# Changing an antibody against an AbiEi antitoxin

The target is an AbiEi antitoxin, a transcriptional regulator of a type IV toxin–antitoxin system from Actinomycetota.

Target sequence: MPGDRQLLRQSLYRLAAGQAGYFTAAQAIEIGYSYQAQKHHVDHGNWMRVDRGIFRIPEWPTGMNDGLIRWVLWSKNRALVSHDSAAAAHGLGLVNPAKVHLTVPPDFRMDDDVLVLFHRHLPSRDVTAIDGVPITTVLRTAIDTIETHFDEELVASVVADAVDSGAMLLSQLVRRFDELSDEAKPRGERIVNVLGS

Starting antibody Fv: VH: QVQLQQSGAELVKPGASVKISCKASGYDFTIYEINWVKQRPGKGLEWIGQIDPKDGDTNYNGKFKGKATLTADKSSSTAYMQFSSLTSEDSAVYFCARSAAFPYNGLAYWGQGTTLTVSS VL: DIQMTQTTSSLSASLGDRVSISCRASQDVNNLLNWYQQKPDGTVKLLIHYASGLHSGVPSRFSGSGFGTDYSLTITNLEQEDIATYFCQQAYGEFWTFGAGTKLEIK

Here is the predicted structure of the unmutated complex.
Amino acid sequence: MPGDRQLLRQSLYRLAAGQAGYFTAAQAIEIGYSYQAQKHHVDHGNWMRVDRGIFRIPEWPTGMNDGLIRWVLWSKNRALVSHDSAAAAHGLGLVNPAKVHLTVPPDFRMDDDVLVLFHRHLPSRDVTAIDGVPITTVLRTAIDTIETHFDEELVASVVADAVDSGAMLLSQLVRRFDELSDEAKPRGERIVNVLGS
Amino acid sequence: QVQLQQSGAELVKPGASVKISCKASGYDFTIYEINWVKQRPGKGLEWIGQIDPKDGDTNYNGKFKGKATLTADKSSSTAYMQFSSLTSEDSAVYFCARSAAFPYNGLAYWGQGTTLTVSS
Amino acid sequence: DIQMTQTTSSLSASLGDRVSISCRASQDVNNLLNWYQQKPDGTVKLLIHYASGLHSGVPSRFSGSGFGTDYSLTITNLEQEDIATYFCQQAYGEFWTFGAGTKLEIK
Repeated sequence: MPGDRQLLRQSLYRLAAGQAGYFTAAQAIEIGYSYQAQKHHVDHGNWMRVDRGIFRIPEWPTGMNDGLIRWVLWSKNRALVSHDSAAAAHGLGLVNPAKVHLTVPPDFRMDDDVLVLFHRHLPSRDVTAIDGVPITTVLRTAIDTIETHFDEELVASVVADAVDSGAMLLSQLVRRFDELSDEAKPRGERIVNVLGS
Repeated sequence: QVQLQQSGAELVKPGASVKISCKASGYDFTIYEINWVKQRPGKGLEWIGQIDPKDGDTNYNGKFKGKATLTADKSSSTAYMQFSSLTSEDSAVYFCARSAAFPYNGLAYWGQGTTLTVSS
Repeated sequence: DIQMTQTTSSLSASLGDRVSISCRASQDVNNLLNWYQQKPDGTVKLLIHYASGLHSGVPSRFSGSGFGTDYSLTITNLEQEDIATYFCQQAYGEFWTFGAGTKLEIK
């Protein structure tokens, strides 16, 4: 029968497995690690501090999207991976963002130089997850790409890959064009016309 | 402060139609979907579908397509679920529930439930 | 359709106990997994969102864990008010589905 320390560690590792090896100070408290115990584990190299109140298990296997869950935890689970970061995570087009793109509630106040924040509400139908990372759906990501990118070859590559993957139909995308700004709607129409021919 | 108030219990005969209402208060009705859930006595919960009050877009569980019709009235902040061709299998408690703020996709706020009894 | 299985239909425990309720999905639901409490009077509350996130106002003796297809709800220091039926629910698929529920009784 494992001791209390072993039980806490097993619980922590189960939590971290669902979060790419990351966890928060608040989550550690819920499991049973006092703040003093947390400091002890960081000081002894048992936990790596990644940000204020955010830790990672050392030697956790590196995955393609690992860095994204860290920023969702940073937001206190109020952020959704979106725009170029979502396109990259879905494997759409040749998108390689320099910063992490997040959609956050309109009243969100936190900031970081590594981030690009988009303040808005999204309906639940626009939300999904990849490897435990909350992320915009392929369809929502395509709409956001049309809205925010002027490079029509880049936009076309995202939309084409989305259709080719079977994750959306062009008709579904066109039905969402009312959500586009007046400036972006003609761009979306041009992209769909090119891909439909 | 978020509140969903449902219409009262219904006793109806087989073959009838019924319309159950869900009045929302304490938030902007157009932002979040309204979901409907069925619970028969001693049974689990079944998701019927959802409606986006902003544009009326719906998504139905396939078991309920053609049986349930979801609508919403923005001016009264009220969602509706209408059943047609009722049978005794439709006797249940029906809940409306508002979706959580993203990214959670949960059912954060629930109405009190509406008991529907279909009796010959 | 994503099927959600709660293999334990009822559970009996004593005040102060720790219990865990299991939920298995028929496919990976990517942590889009919620837990609900339904009291005997029929009222339903969200407890856990996103597999492990504690919903606002829920006592800290509730916790969620798991990933992939296997999830659990843990309740520590059971209190009389915890008499309820507990449901898991996936919100990953196009159609959302619930487990059949686990009824918790206090001896």

Numbering runs sequentially along each chain. Antibody residues are marked heavy or light; all others belong to the target.

The starting design lays its heavy CDR3 loop against the target around Leu80 and Pro105, while the other heavy loops meet the stretch from His121 to Arg125. The light chain covers Thr128 to Pro134 and reaches Ala17 and Gly18. All structures and outcomes here are model predictions, untested by experiment.

## Light Asn30Asp

Light Asn30, in CDR1, rests on Ala129 and hydrogen-bonds to the backbone of Asp131 and Gly132. Does predicted binding get worse or better with aspartate?

Far worse, most likely. Only the Ala129 contact survives, and the new negative charge probably sits badly near the target's Asp131. The starting design remains the running best.

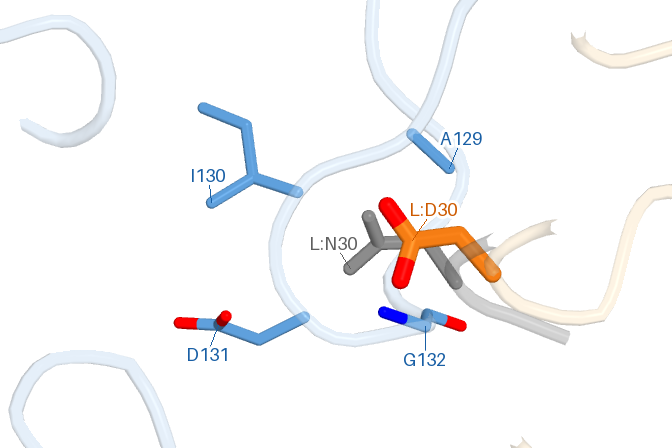
Light Asn30Asp beside target Ala129 to Gly132, with the old side chain gray, the new one orange and target residues blue. Here and below, any dashes link polar atoms that lie close in one sampled model; only those that persist from model to model count as bonds in the text.

## Light Leu32Glu

Light Leu32, also in CDR1, lies against Thr128 and Ala129. Is complex formation favoured or disfavoured by glutamate?

Strongly disfavoured, the model predicts, and the change is dropped. No reliable pose emerges. Burying a charge against these small, uncharged residues is probably costly.

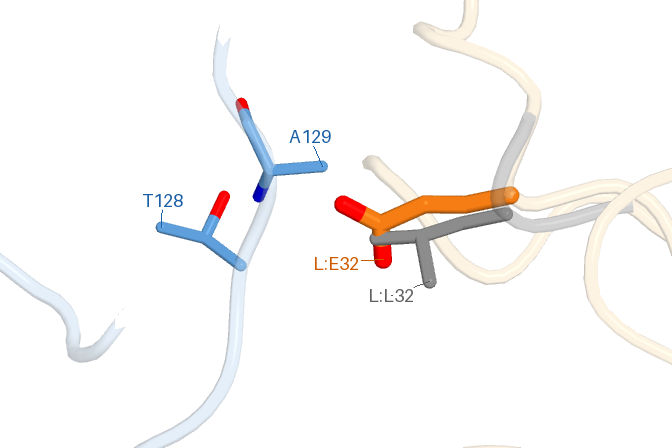
Light Leu32Glu, overlaid on the earlier pose, with target Thr128 and Ala129.

## Heavy Ile31Pro and light Leu32Arg

Heavy Ile31, in CDR1, touches His121, and light Leu32 covers Thr128 and Ala129. In what direction, if any, would proline and arginine, respectively, move binding?

Sharply downward, by prediction, so neither is kept. The model cannot place the antibody with confidence. Proline may distort its loop, or arginine may bury a charge; the pairing hides which matters.

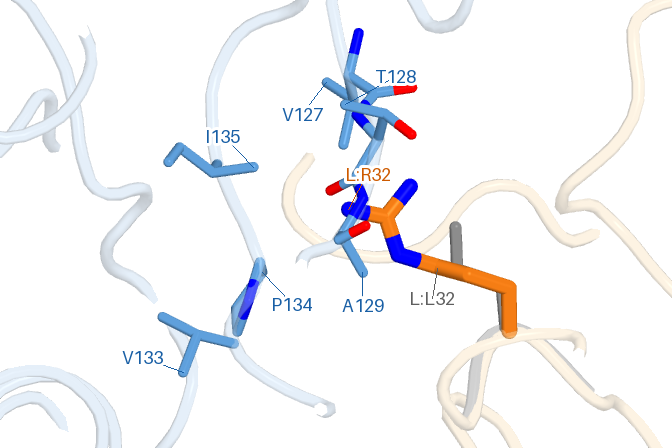
Light Leu32Arg, overlaid on the earlier pose, with target Val127 to Ala129 and Val133 to Ile135.

## Heavy Glu33Asp and Phe102Asp

Heavy Glu33 touches Pro123 and hydrogen-bonds to Ser124 and the Arg125 backbone. Heavy Phe102, in CDR3, nestles among Leu80, Thr103, Val104, Pro105 and His121. Is binding expected to be worse or better with aspartate at both?

Much worse, and the pair is discarded. The pose becomes uncertain. Plausibly the shorter acid cannot reach Ser124, or a charge cannot replace the ring in its largely nonpolar pocket.

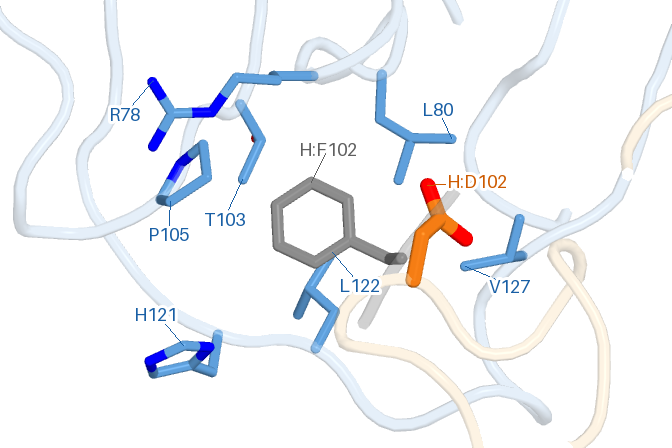
Heavy Phe102Asp, overlaid on the earlier pose, with target residues including Leu80, Pro105 and His121.

## Light Tyr92Arg

Light Tyr92, in CDR3, only grazes Thr128 and Ala129. Does arginine favour or disfavour the modelled complex?

It disfavours it, so tyrosine stays. Arginine just brushes Thr128, while light Asn30 trades its hydrogen bond to the Gly132 backbone for one to Ala129. The long, charged side chain may unsettle that neighbouring loop.

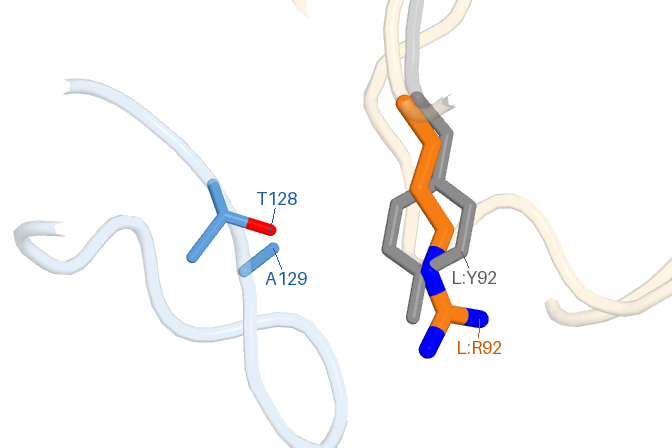
Light Tyr92Arg with target Thr128 and Ala129.

## Heavy Asp57Gln and light Asn30Ser

Heavy Asp57, in CDR2, forms a salt bridge with Arg125. Light Asn30 touches Ala129 and bonds to the backbone of Asp131 and Gly132. Which way, if any, would glutamine and serine, respectively, move predicted binding?

Upward, and this becomes the running best. Glutamine hardly reaches Arg125, serine keeps only the Ala129 contact, and light Ser65 gains a hydrogen bond to Arg14. These contacts do not readily explain the gain, and neither change can be credited alone. Since serine also gives up the backbone bonds, charge looks the likelier problem with the earlier light Asp30.

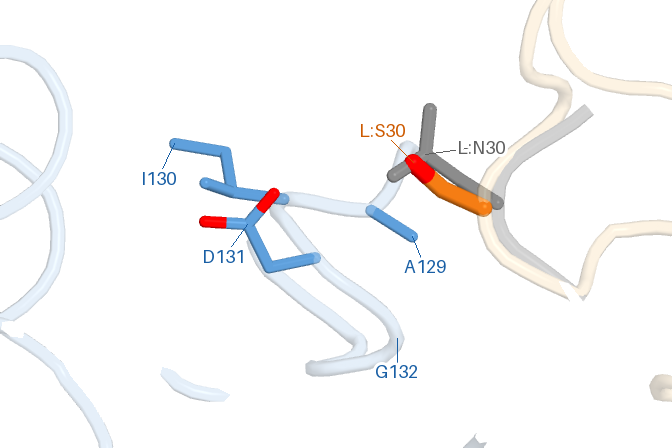
Light Asn30Ser with target Ala129 to Gly132.

## Light Asn31Tyr

Light Asn31 hydrogen-bonds to the Gly18 backbone and touches Gly132. Does binding get worse or better with tyrosine in the model?

Worse, most likely, and asparagine is retained. The ring lies against Gly18, Asp131 and Gly132, but the hydrogen bond goes. Contacts with Arg14, Ala17 and Leu80 are lost elsewhere, and like charges approach Arg14 and Arg120. The bulk probably nudges the antibody out of place.

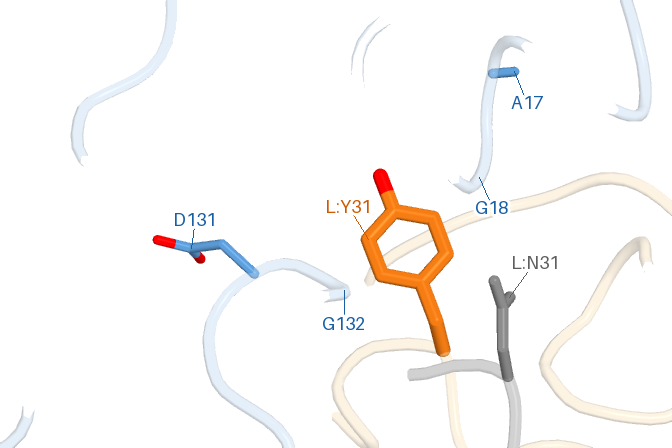
Light Asn31Tyr with target Ala17, Gly18, Asp131 and Gly132.

## Heavy Asn105Asp and light Ser30Arg

In the running best, heavy Asn105 touches Ser124 and Val127 and hydrogen-bonds to their backbone, while light Ser30 rests on Ala129. Is complex formation favoured or disfavoured by aspartate and arginine, respectively?

Heavily disfavoured, by prediction, and both are dropped. No dependable pose is found. A charge beside Val127 or crowding near Ala129 could be responsible.

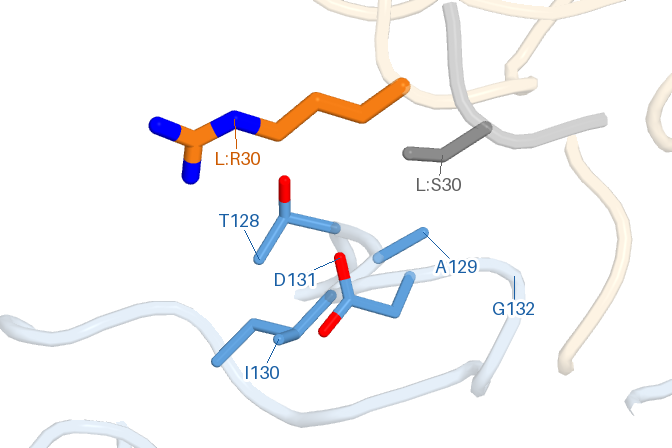
Light Ser30Arg with target Thr128 to Gly132.

## Light Tyr92Gln

Light Tyr92 still only skims Thr128 and Ala129. In what direction, if any, would glutamine move computed binding?

No direction; it stays about level, and tyrosine is kept. Glutamine hydrogen-bonds to Thr128 and the Ala129 backbone, but these bonds may merely replace ones to water.

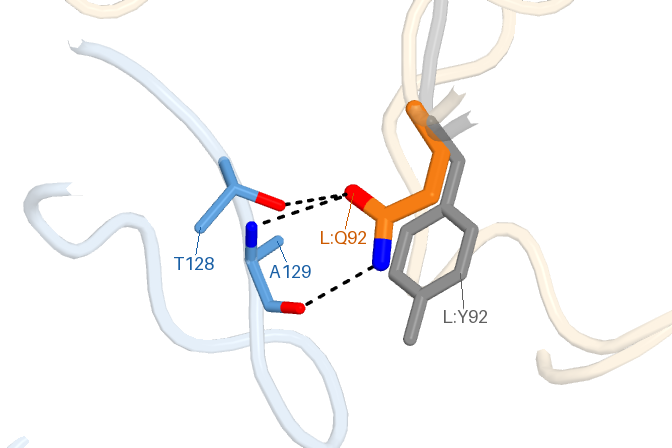
Light Tyr92Gln with target Thr128 and Ala129.

## Heavy Glu33Phe and Tyr104Ser

Heavy Glu33 touches Pro123 and hydrogen-bonds to Ser124. Heavy Tyr104 leans on Asn77 and bonds to its backbone. Is predicted binding worse or better with phenylalanine and serine, respectively?

Far worse, so neither goes forward. Neither new residue holds a steady contact, the antibody shifts, and heavy Asp55 loses its salt bridge to Arg125. Phenylalanine lacks glutamate's bonding groups and serine lacks tyrosine's reach, so either could contribute.

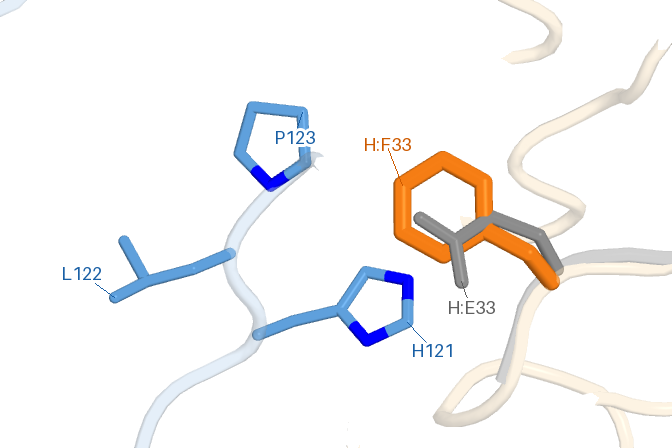
Heavy Glu33Phe with target His121 to Pro123, the old binder overlaid on the new pose.

## Heavy Asn105Val

Heavy Asn105, in CDR3, sits against Ser124 and Val127, hydrogen-bonded to their backbone. Is the modelled complex favoured or disfavoured by valine?

Favoured, giving a new running best. Valine touches both residues without the hydrogen bonds. Heavy Phe102 trades Arg120 for Leu122, and heavy Pro103 leaves Leu80. A compact nonpolar group probably suits the surface of Val127 better than an amide does.

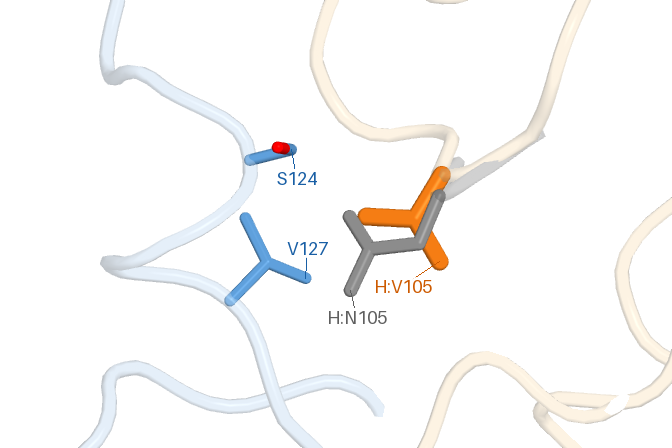
Heavy Asn105Val with target Ser124 and Val127.

## Light Tyr92Phe

Light Tyr92 remains at the fringe of Thr128 and Ala129. Which way, if any, would phenylalanine move predicted binding?

Neither way appreciably, so the running best stands. The ring makes the same faint contacts, suggesting that the hydroxyl contributes little.

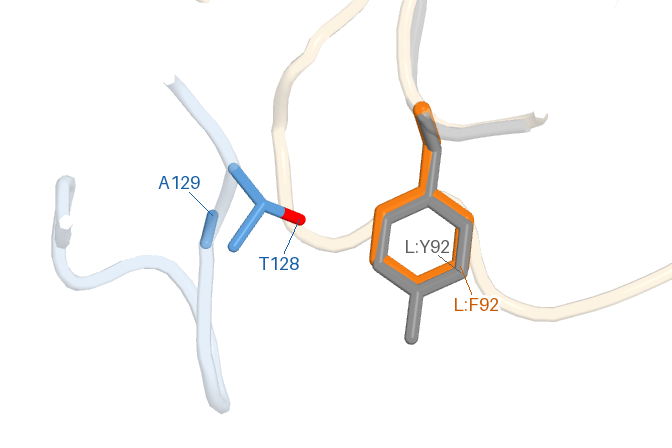
Light Tyr92Phe with target Thr128 and Ala129.

## Heavy Gln57Tyr

Heavy Gln57 scarcely touches Arg125. Is binding expected to get worse or better with tyrosine?

Better, most likely, and this becomes the running best. Tyrosine settles against Arg125. Aromatic rings pair well with arginine's flat, charged end, which may explain the gain.

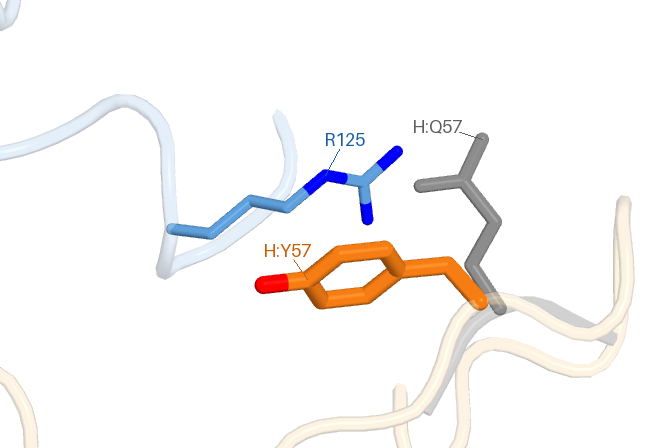
Heavy Gln57Tyr with target Arg125.

## Heavy Glu33Asp and Phe102Asp on the updated design

Heavy Glu33 still holds Pro123 and Ser124, and the pocket around heavy Phe102 now includes Leu122 and Val127. Do aspartates at both favour or disfavour complex formation here?

They strongly disfavour it in the model and are again discarded. Neither keeps a stable contact, the pose moves, and heavy CDR3 lets go of Asn77 and Arg78. The intervening gains apparently cannot offset the lost reach and packing, though the two effects remain inseparable.

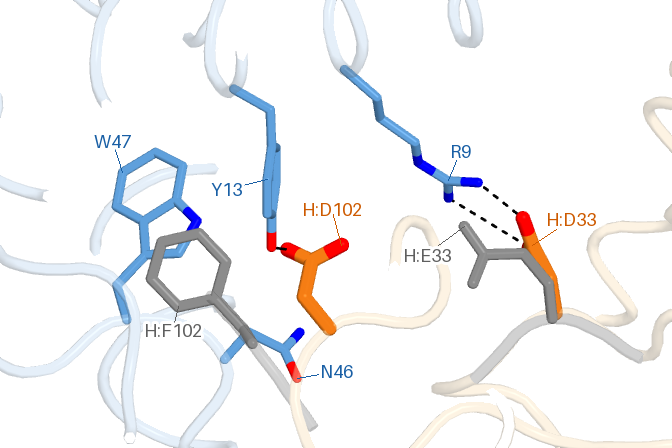
Heavy Glu33Asp and Phe102Asp with target Arg9, Tyr13, Asn46 and Trp47, the old binder overlaid on the new pose.

## Heavy Phe102Lys

Heavy Phe102 fills the pocket lined by Leu80, Thr103 to Pro105, His121, Leu122 and Val127. In what direction, if any, would lysine alone move binding?

Downward, the model predicts, so phenylalanine stays. Lysine hydrogen-bonds to Ser124 and touches Val127 but abandons the rest of the pocket. Heavy Val105 loses Ser124, and heavy Ile31 loses its backbone bond to His121. The new polar contact probably cannot repay the ring's broad packing.

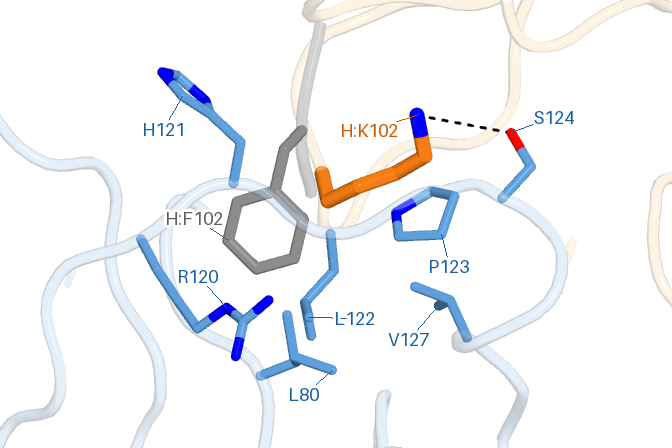
Heavy Phe102Lys with target Leu80, Arg120 to Ser124 and Val127.

## What does this target want from a binder?

The best design overall carries heavy Asp57Tyr (by way of glutamine), heavy Asn105Val and light Asn30Ser. It is predicted to bind far better than the start, with a confidently modelled interface.

Final sequence: VH: QVQLQQSGAELVKPGASVKISCKASGYDFTIYEINWVKQRPGKGLEWIGQIDPKDGYTNYNGKFKGKATLTADKSSSTAYMQFSSLTSEDSAVYFCARSAAFPYVGLAYWGQGTTLTVSS VL: DIQMTQTTSSLSASLGDRVSISCRASQDVSNLLNWYQQKPDGTVKLLIHYASGLHSGVPSRFSGSGFGTDYSLTITNLEQEDIATYFCQQAYGEFWTFGAGTKLEIK

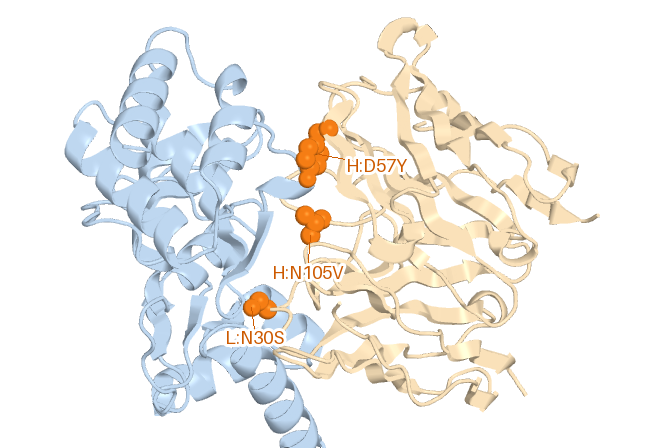
The final complex, with the target pale blue, the binder pale orange and side chains that differ from the start as orange spheres.

The predictions favour nonpolar packing at the centre: an aromatic ring at heavy 102 in the Leu80–Pro105–His121 pocket, valine at heavy 105 against Val127, and leucine at light 32 over Thr128 and Ala129. At Arg125, they favour tyrosine at heavy 57 alongside the salt bridges from heavy Asp52 and Asp55.

Heavy Glu33 at Ser124, Tyr104 at Asn77 and Ile31 at His121 also look worth keeping, although each is changed only in a pair. On the light chain, the model prefers a small, neutral residue at 30 and asparagine at 31 to bond with Gly18. Light 92 accepts tyrosine, phenylalanine or glutamine about equally.

The predictions argue against charge in the nonpolar contacts, an acid at light 30 near Asp131, a bulky ring at light 31 and arginine at light 92. Added hydrogen bonds alone are a poor guide, since close packing often appears to matter more on this surface.